Shaping a minibinder against a Pirellulaceae protein

The surface our binder covers is a stretch of strands and neighbouring loops, part hydrophobic and part polar, on a carboxypeptidase regulatory-like domain-containing protein from Pirellulaceae. Every structure and outcome here reflects a computed view of the interface, with nothing measured in a lab.

The target: MKRLSAFLFHRRWALAFAVLLTSGCGDGKTSDTYSVSGNITYDGKPLPRGNIMFSPDASANNKGPGAIAEIKDGKYQTLPEKGVTGGSYVLTINGYDGVPIPSGEGGMNEMGKPLFQSYDTKVDLPKEDTQHDIEVPKQK

The starting binder, a helical chain of 66 residues: SIEEELRRKAKEVLDQYLRDGDEDALNDFKKWIKKFLKERGYEKTDKEVQTIFRLLLDWAFRLLLQ

Co-folded model of the target and the binder:
């Protein structure tokens, strides 16, 4: 007699493997960069579109690679494996209303109109993956 | 074309910035845009250069998302 139940059991195992692919804790290995993510608002409302440039603060003697994150629907995250190395940073934030507008360069600009001039702020970032929420105040 | 050269330069500058974190490269790029266009008969104000700069960097960044 054929044992069909064994084949169904192996397919369940395949789905469990996808869940178990997360790395275990405590191996002691450190990455070269750390992710930064969080919520971002402008004048108290979720910032629709934009970017954040993370520059090591040279005036505080920090050095290293730059990082960048896309802002979408009031949230941001640095690109995979292209995060920060920690220490003092200057964040340069550009925000857009997310309402597509005609582009002179062909078709539509999906970002929309700028909501503010670039906003600079300083932050000290840890040498670990972190969440950092940002409020861009209404500019005058 | 002028647009192709501007885009090529923007990608070069963004790649450099991501390697060494040098904000001065971004400021030098704005100065370069103004000079590059003036040499080709296009006099731009600082506000117009800032707009061109933001559009070029947004374009270059979106290449990284692909």
């Amino acid at each position: 007699m054929k044992r069909l139940s064994a084949f169904l059991f192996h397919r369940r195992w395949a789905l469990a493997f996808a869940v178990l692919l997360t790395s275990g804790c405590g191996d002691g290995k450190t990455s070269d960069t750390y992710s930064v993510s969080g919520n971002i608002t402008y004048d108290g409302k979720p910032l629709p579109r934009g970017n954040i440039m993370f520059s090591p603060d040279a005036s505080a003697n920090n050095k290293g690679p730059g990082a960048i994150a896309e802002i979408k629907d009031g949230k941001y995250q640095t690109l995979p494996e292209k995060g920060v190395t920690g220490g003092s940073y200057v964040l340069t934030i550009n925000g857009y209303d997310g309402v597509p507008i005609p582009s002179g360069e062909g078709g539509m600009n999906e970002m929309g109109k700028p909501l503010f001039q670039s906003y600079d702020t300083k932050v000290d970032l840890p040498k670990e993956d972190t969440q950092h929420d940002i409020e861009v105040p209404k500019q005058k | 074309s002028i647009e192709e050269e501007l885009r090529r330069k923007a990608k070069e500058v963004l790649d450099q910035y991501l390697r060494d974190g040098d904000e001065d490269a971004l400021n030098d790029f704005k100065k370069w845009i103004k000079k590059f266009l003036k040499e080709r008969g296009y006099e731009k104000t600082d506000k117009e250069v800032q707009t061109i700069f933001r559009l070029l960097l947004d374009w270059a960044f979106r290449l990284l998302l692909q």

The binder's first helix lays Y17 and L18 against target M53, S55 and G66 to I68, while its third helix sets F61 against target I68, A69, E70 and L79. Each candidate is built on the current lead and compared with it.

1. What is the verdict on L64F? Neutral, by prediction. Leucine on the third helix rests against target L79, whereas the larger phenylalanine only grazes target I68 and L79. The starting binder remains the current lead.

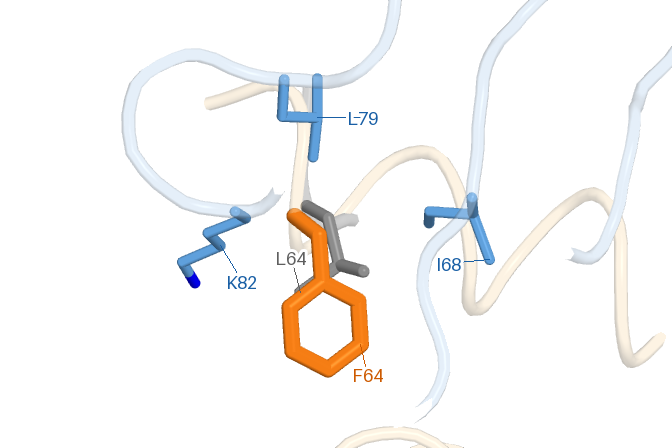
L64F beside target I68, L79 and K82, with the old side chain gray, the new one orange and target residues blue. Dashes in these pictures mark polar contacts in a single prediction; a bond that most other predictions lack is treated as absent in the text.

2. How would you rate Y17G+L18K+F61I? Very harmful, the prediction says. Glycine removes the tyrosine side chain lying against target M53 and S55, lysine brings charge to a hydrophobic contact, and isoleucine replaces the ring on target I68. No reliable pose emerges, and any of these could be responsible.

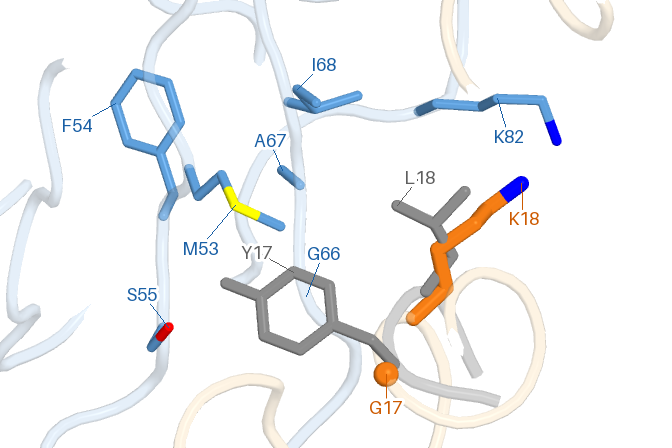
Y17G+L18K, overlaid on the earlier pose, near target M53, S55, A67 and I68.

3. What happens to binding with L18I+D20V+E23Q+L65K? It is predicted to deteriorate. Beforehand, binder L18 meets target A67 and I68, binder E23 meets target S55, and the other two sit at the margins. The candidate's placement is uncertain, so we cannot tell which contacts survive.

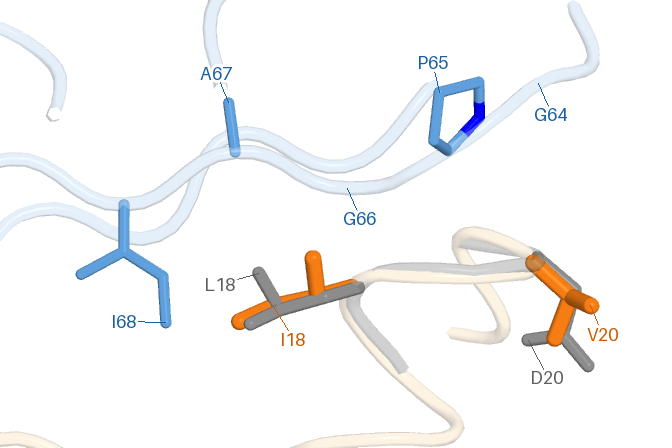
L18I+D20V beside target G64 through I68.

4. Your verdict on R19Y? Strongly detrimental, as modelled. This first-helix arginine only brushes target P65, yet with tyrosine the binder cannot be placed reliably. So slight a contact does not explain the loss.

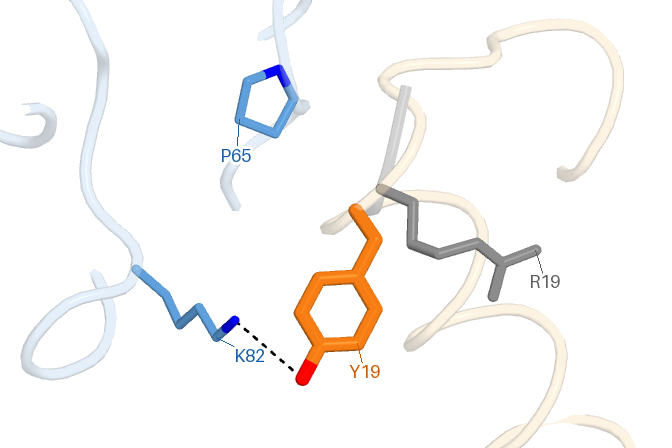
R19Y near target P65 and K82.

5. How does R54N rate? Highly beneficial in the prediction, and it becomes the current lead. Arginine on the third helix leans on target P114; asparagine instead hydrogen-bonds to target N51 and Y96 and nestles against N94 and Y96. A short amide plausibly fits this polar patch and lets the helix settle, since binder Q50 also gains a hydrogen bond to target N94, and binder L55 reaches target N109.

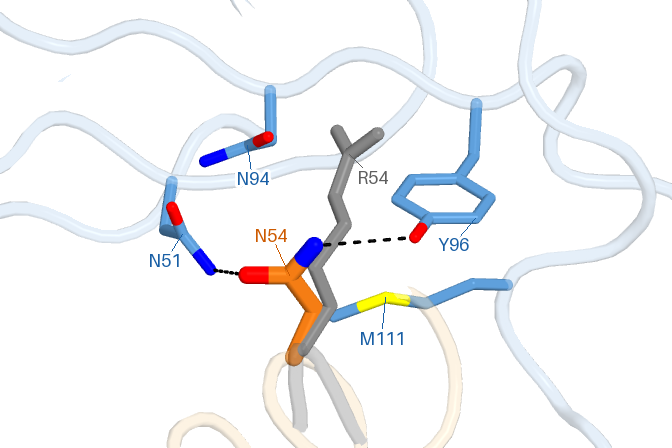
R54N, with the old binder overlaid on the new pose, among target N51, N94, Y96 and M111.

6. What becomes of binding with R19I+L57Y+D58L? It is expected to improve, and all three are carried forward. Tyrosine keeps the contact with target M53 and I68 and adds hydrogen bonds to the backbone of target I52 and A69. Leucine at 58 gives up a salt bridge to target R49 but lies against target E70, E110 and M111, perhaps relieving repulsion between the aspartate and E70. Position 19 stays peripheral. We cannot divide the credit.

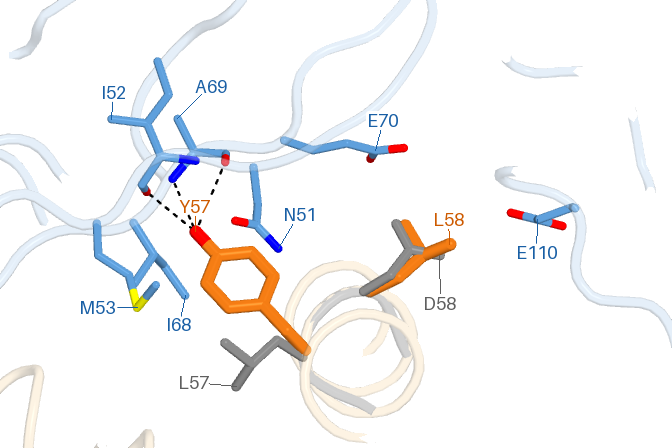
L57Y+D58L among target I52, M53, A69, E70 and E110.

7. And the verdict on I19Y+E23T+F61A+L64V? A large predicted loss. Alanine and valine largely withdraw from the target surface around I68 and L79, and threonine loses the glutamate's hydrogen bond to target T92. Thinner packing may be the cause, though tyrosine at 19 has already fared badly alone.

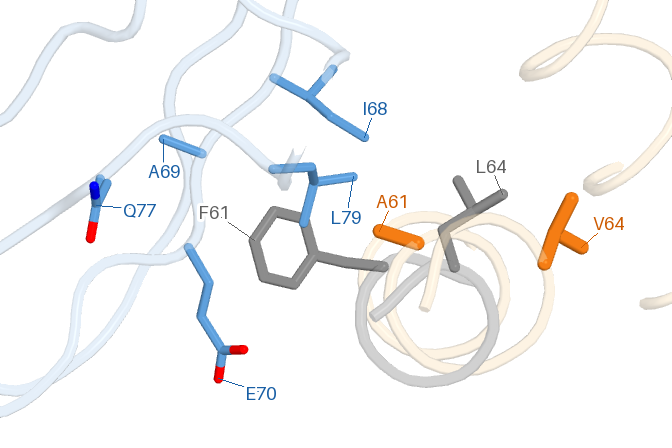
F61A+L64V near target I68, A69, E70 and L79.

8. How should we rate D20E+Y57W+F61V+L65A? Neutral, as computed, so the current lead stands. Tryptophan covers target M53 and I68 without tyrosine's hydrogen bonds, valine still reaches target I68 and L79, and alanine lets go of target L79 and P80. Binder Q50 bonds to target N94, possibly offsetting the losses.

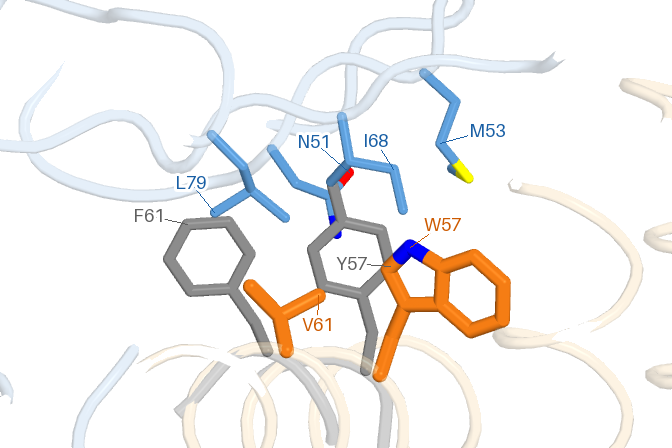
Y57W+F61V, with the old binder overlaid on the new pose, near target M53, I68 and L79.

9. What happens when the binder carries Y17F+D20E+F61L? Predicted binding weakens. Phenylalanine occupies the same site but lacks tyrosine's hydroxyl, and the hydrogen bonds to target F54 and S55 vanish. Contacts at 20 and 61 hardly change, which makes the hydroxyl the likeliest explanation, although binder E23 also loses its hold on target S55 and T92.

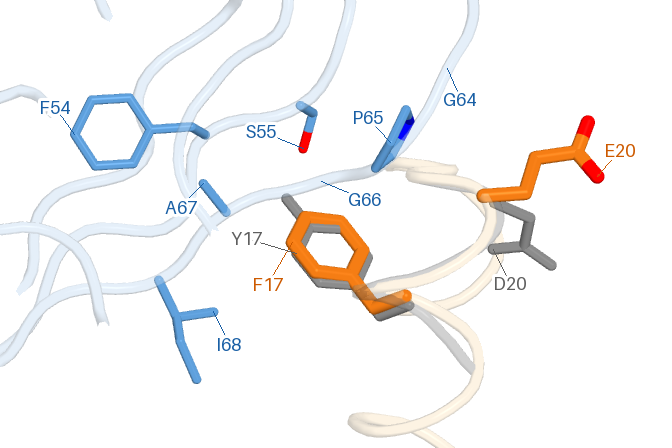
Y17F+D20E beside target F54, S55, P65 and G66.

10. What verdict would you give L18R+I19Y+Q50K+R62Y? Severely detrimental, by prediction. Arginine replaces the leucine on target A67 and I68, and tyrosine at 62 cannot keep the salt bridges to target E70 and E110. With tyrosine also at 19 and no trustworthy pose, the cause stays open.

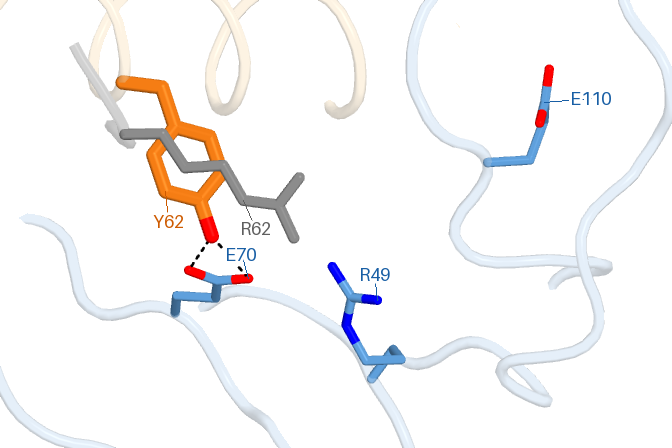
R62Y near target R49, E70 and E110.

11. How do you rate L14F+I19R+Y57L+L64M? Beneficial, as modelled, and this becomes the current lead. Phenylalanine on the first helix just reaches target M53, arginine returns to the margin, and methionine keeps the contact with target L79. Leucine at 57 still covers target N51, M53 and I68, so tyrosine's hydrogen bonds appear dispensable. These contacts offer no clear reason for the gain.

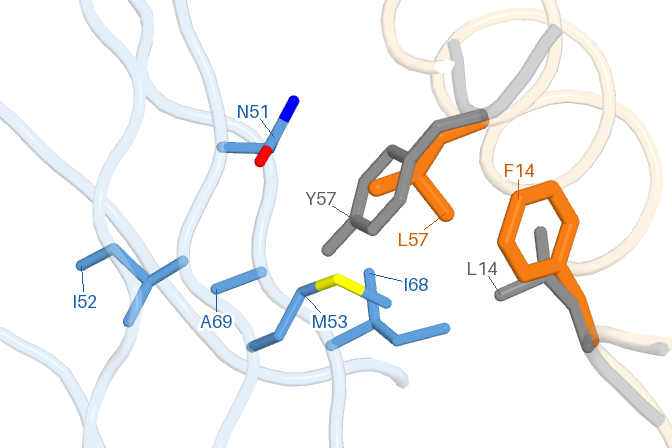
Y57L+L14F near target N51, M53 and I68.

12. Where does binding go with F53Y+N54Y+F61L? Down, in the prediction. Position 53 loosens from target M53, and tyrosine at 54 trades hydrogen bonds with target N51 and Y96 for bonding to N94. Binder T51 and L55 lose contact with target Y96 and M111, respectively, suggesting that added bulk displaces this part of the helix.

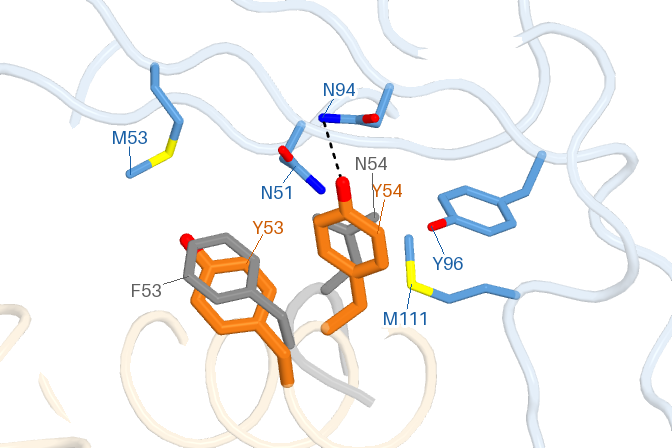
N54Y+F53Y among target N51, M53, N94 and Y96.

13. The verdict on L57F? Computed to be neutral, so leucine stays. The ring covers target N51, M53 and I68 as before and extends to A69. There seems to be room here for more bulk, but little reward.

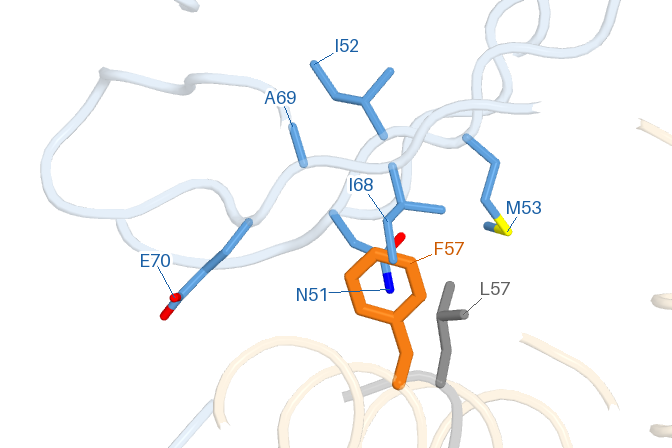
L57F beside target N51, M53, I68 and A69.

14. What rating does Y17S+L18F+F61T earn? Very harmful to predicted binding. Small polar side chains replace the rings on target M53, I68 and L79, while the residue facing target A67 grows. Lost hydrophobic cover is a reasonable guess, but there is no dependable pose to check it against.

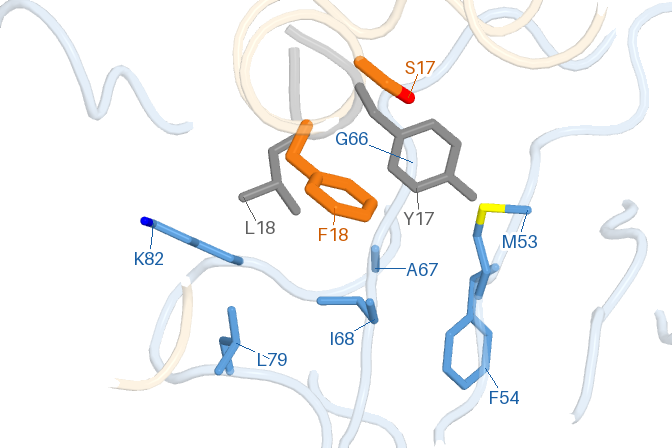
L18F+Y17S near target M53, G66, A67 and I68.

15. How does binding respond to F14V+F53H+L58M+R62K? It is predicted to fall sharply. Valine and histidine leave target M53, methionine shifts toward target N51 and I68, and lysine pairs with target E70 but no longer E110. Binder Y17 and L18 also lose packing, so the hydrophobic centre may be loosening as a whole.

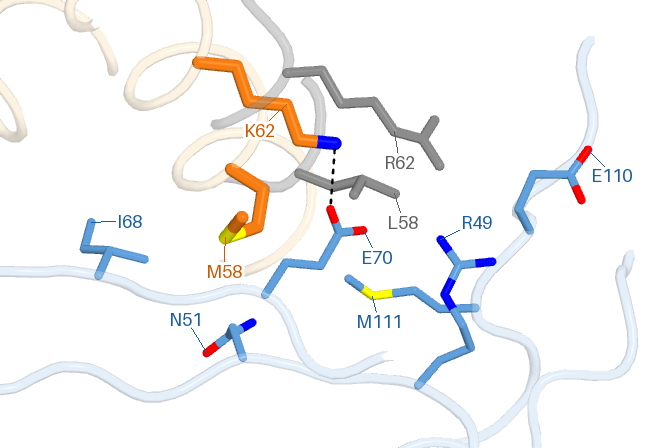
L58M+R62K among target N51, I68, E70 and E110.

16. What is your verdict on F61L? Neutral, as predicted, and phenylalanine stays. Leucine still rests on target I68, E70 and L79, though the A69 contact goes, as does binder R62's salt bridge to target E70. This suggests that the losses in candidates 9 and 12 owe more to their other substitutions.

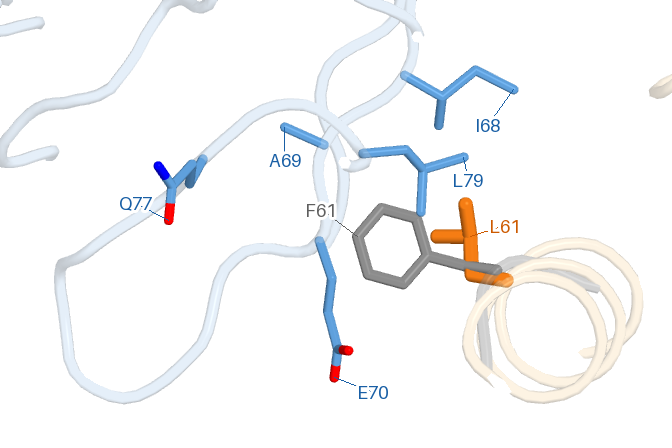
F61L beside target I68, A69, E70 and L79.

The best design is candidate 11, which differs from the start by L14F+R54N+D58L+L64M. Its interface is modelled with confidence, and its predicted binding is far better than the start's.

Its sequence: SIEEELRRKAKEVFDQYLRDGDEDALNDFKKWIKKFLKERGYEKTDKEVQTIFNLLLLWAFRLMLQ

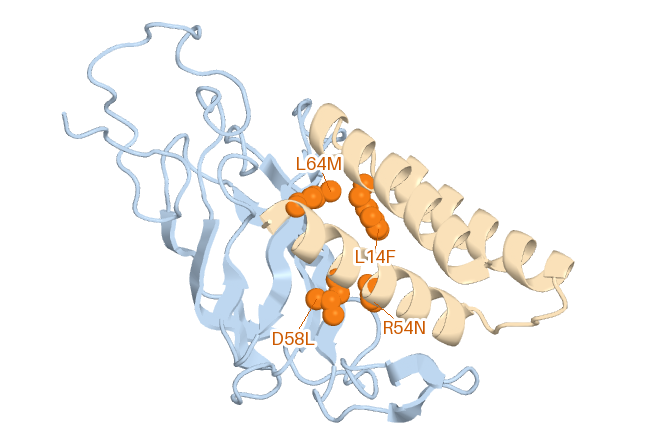
The final complex, with the target pale blue, the binder pale orange and side chains that differ from the start as orange spheres.

So what does this target want? The predictions favor asparagine at binder position 54, hydrogen-bonding to target N51 and Y96; this is the only gain traced to a single substitution. On the first helix, they favor tyrosine at 17 for its bonds to target F54 and S55, and leucine at 18 against target A67 and I68. Hydrophobic side chains at binder 53, 57, 61 and 64 cover target M53, I68 and L79, with leucine and phenylalanine faring alike at the last three. Leucine at 58 and arginine at 62 appear to suit target E70 and E110, though that evidence comes from combined substitutions.

The predictions disfavor tyrosine at binder 19 and, less certainly, bulky residues at 54, replacements at 17 or 18, and alanine or threonine at 61.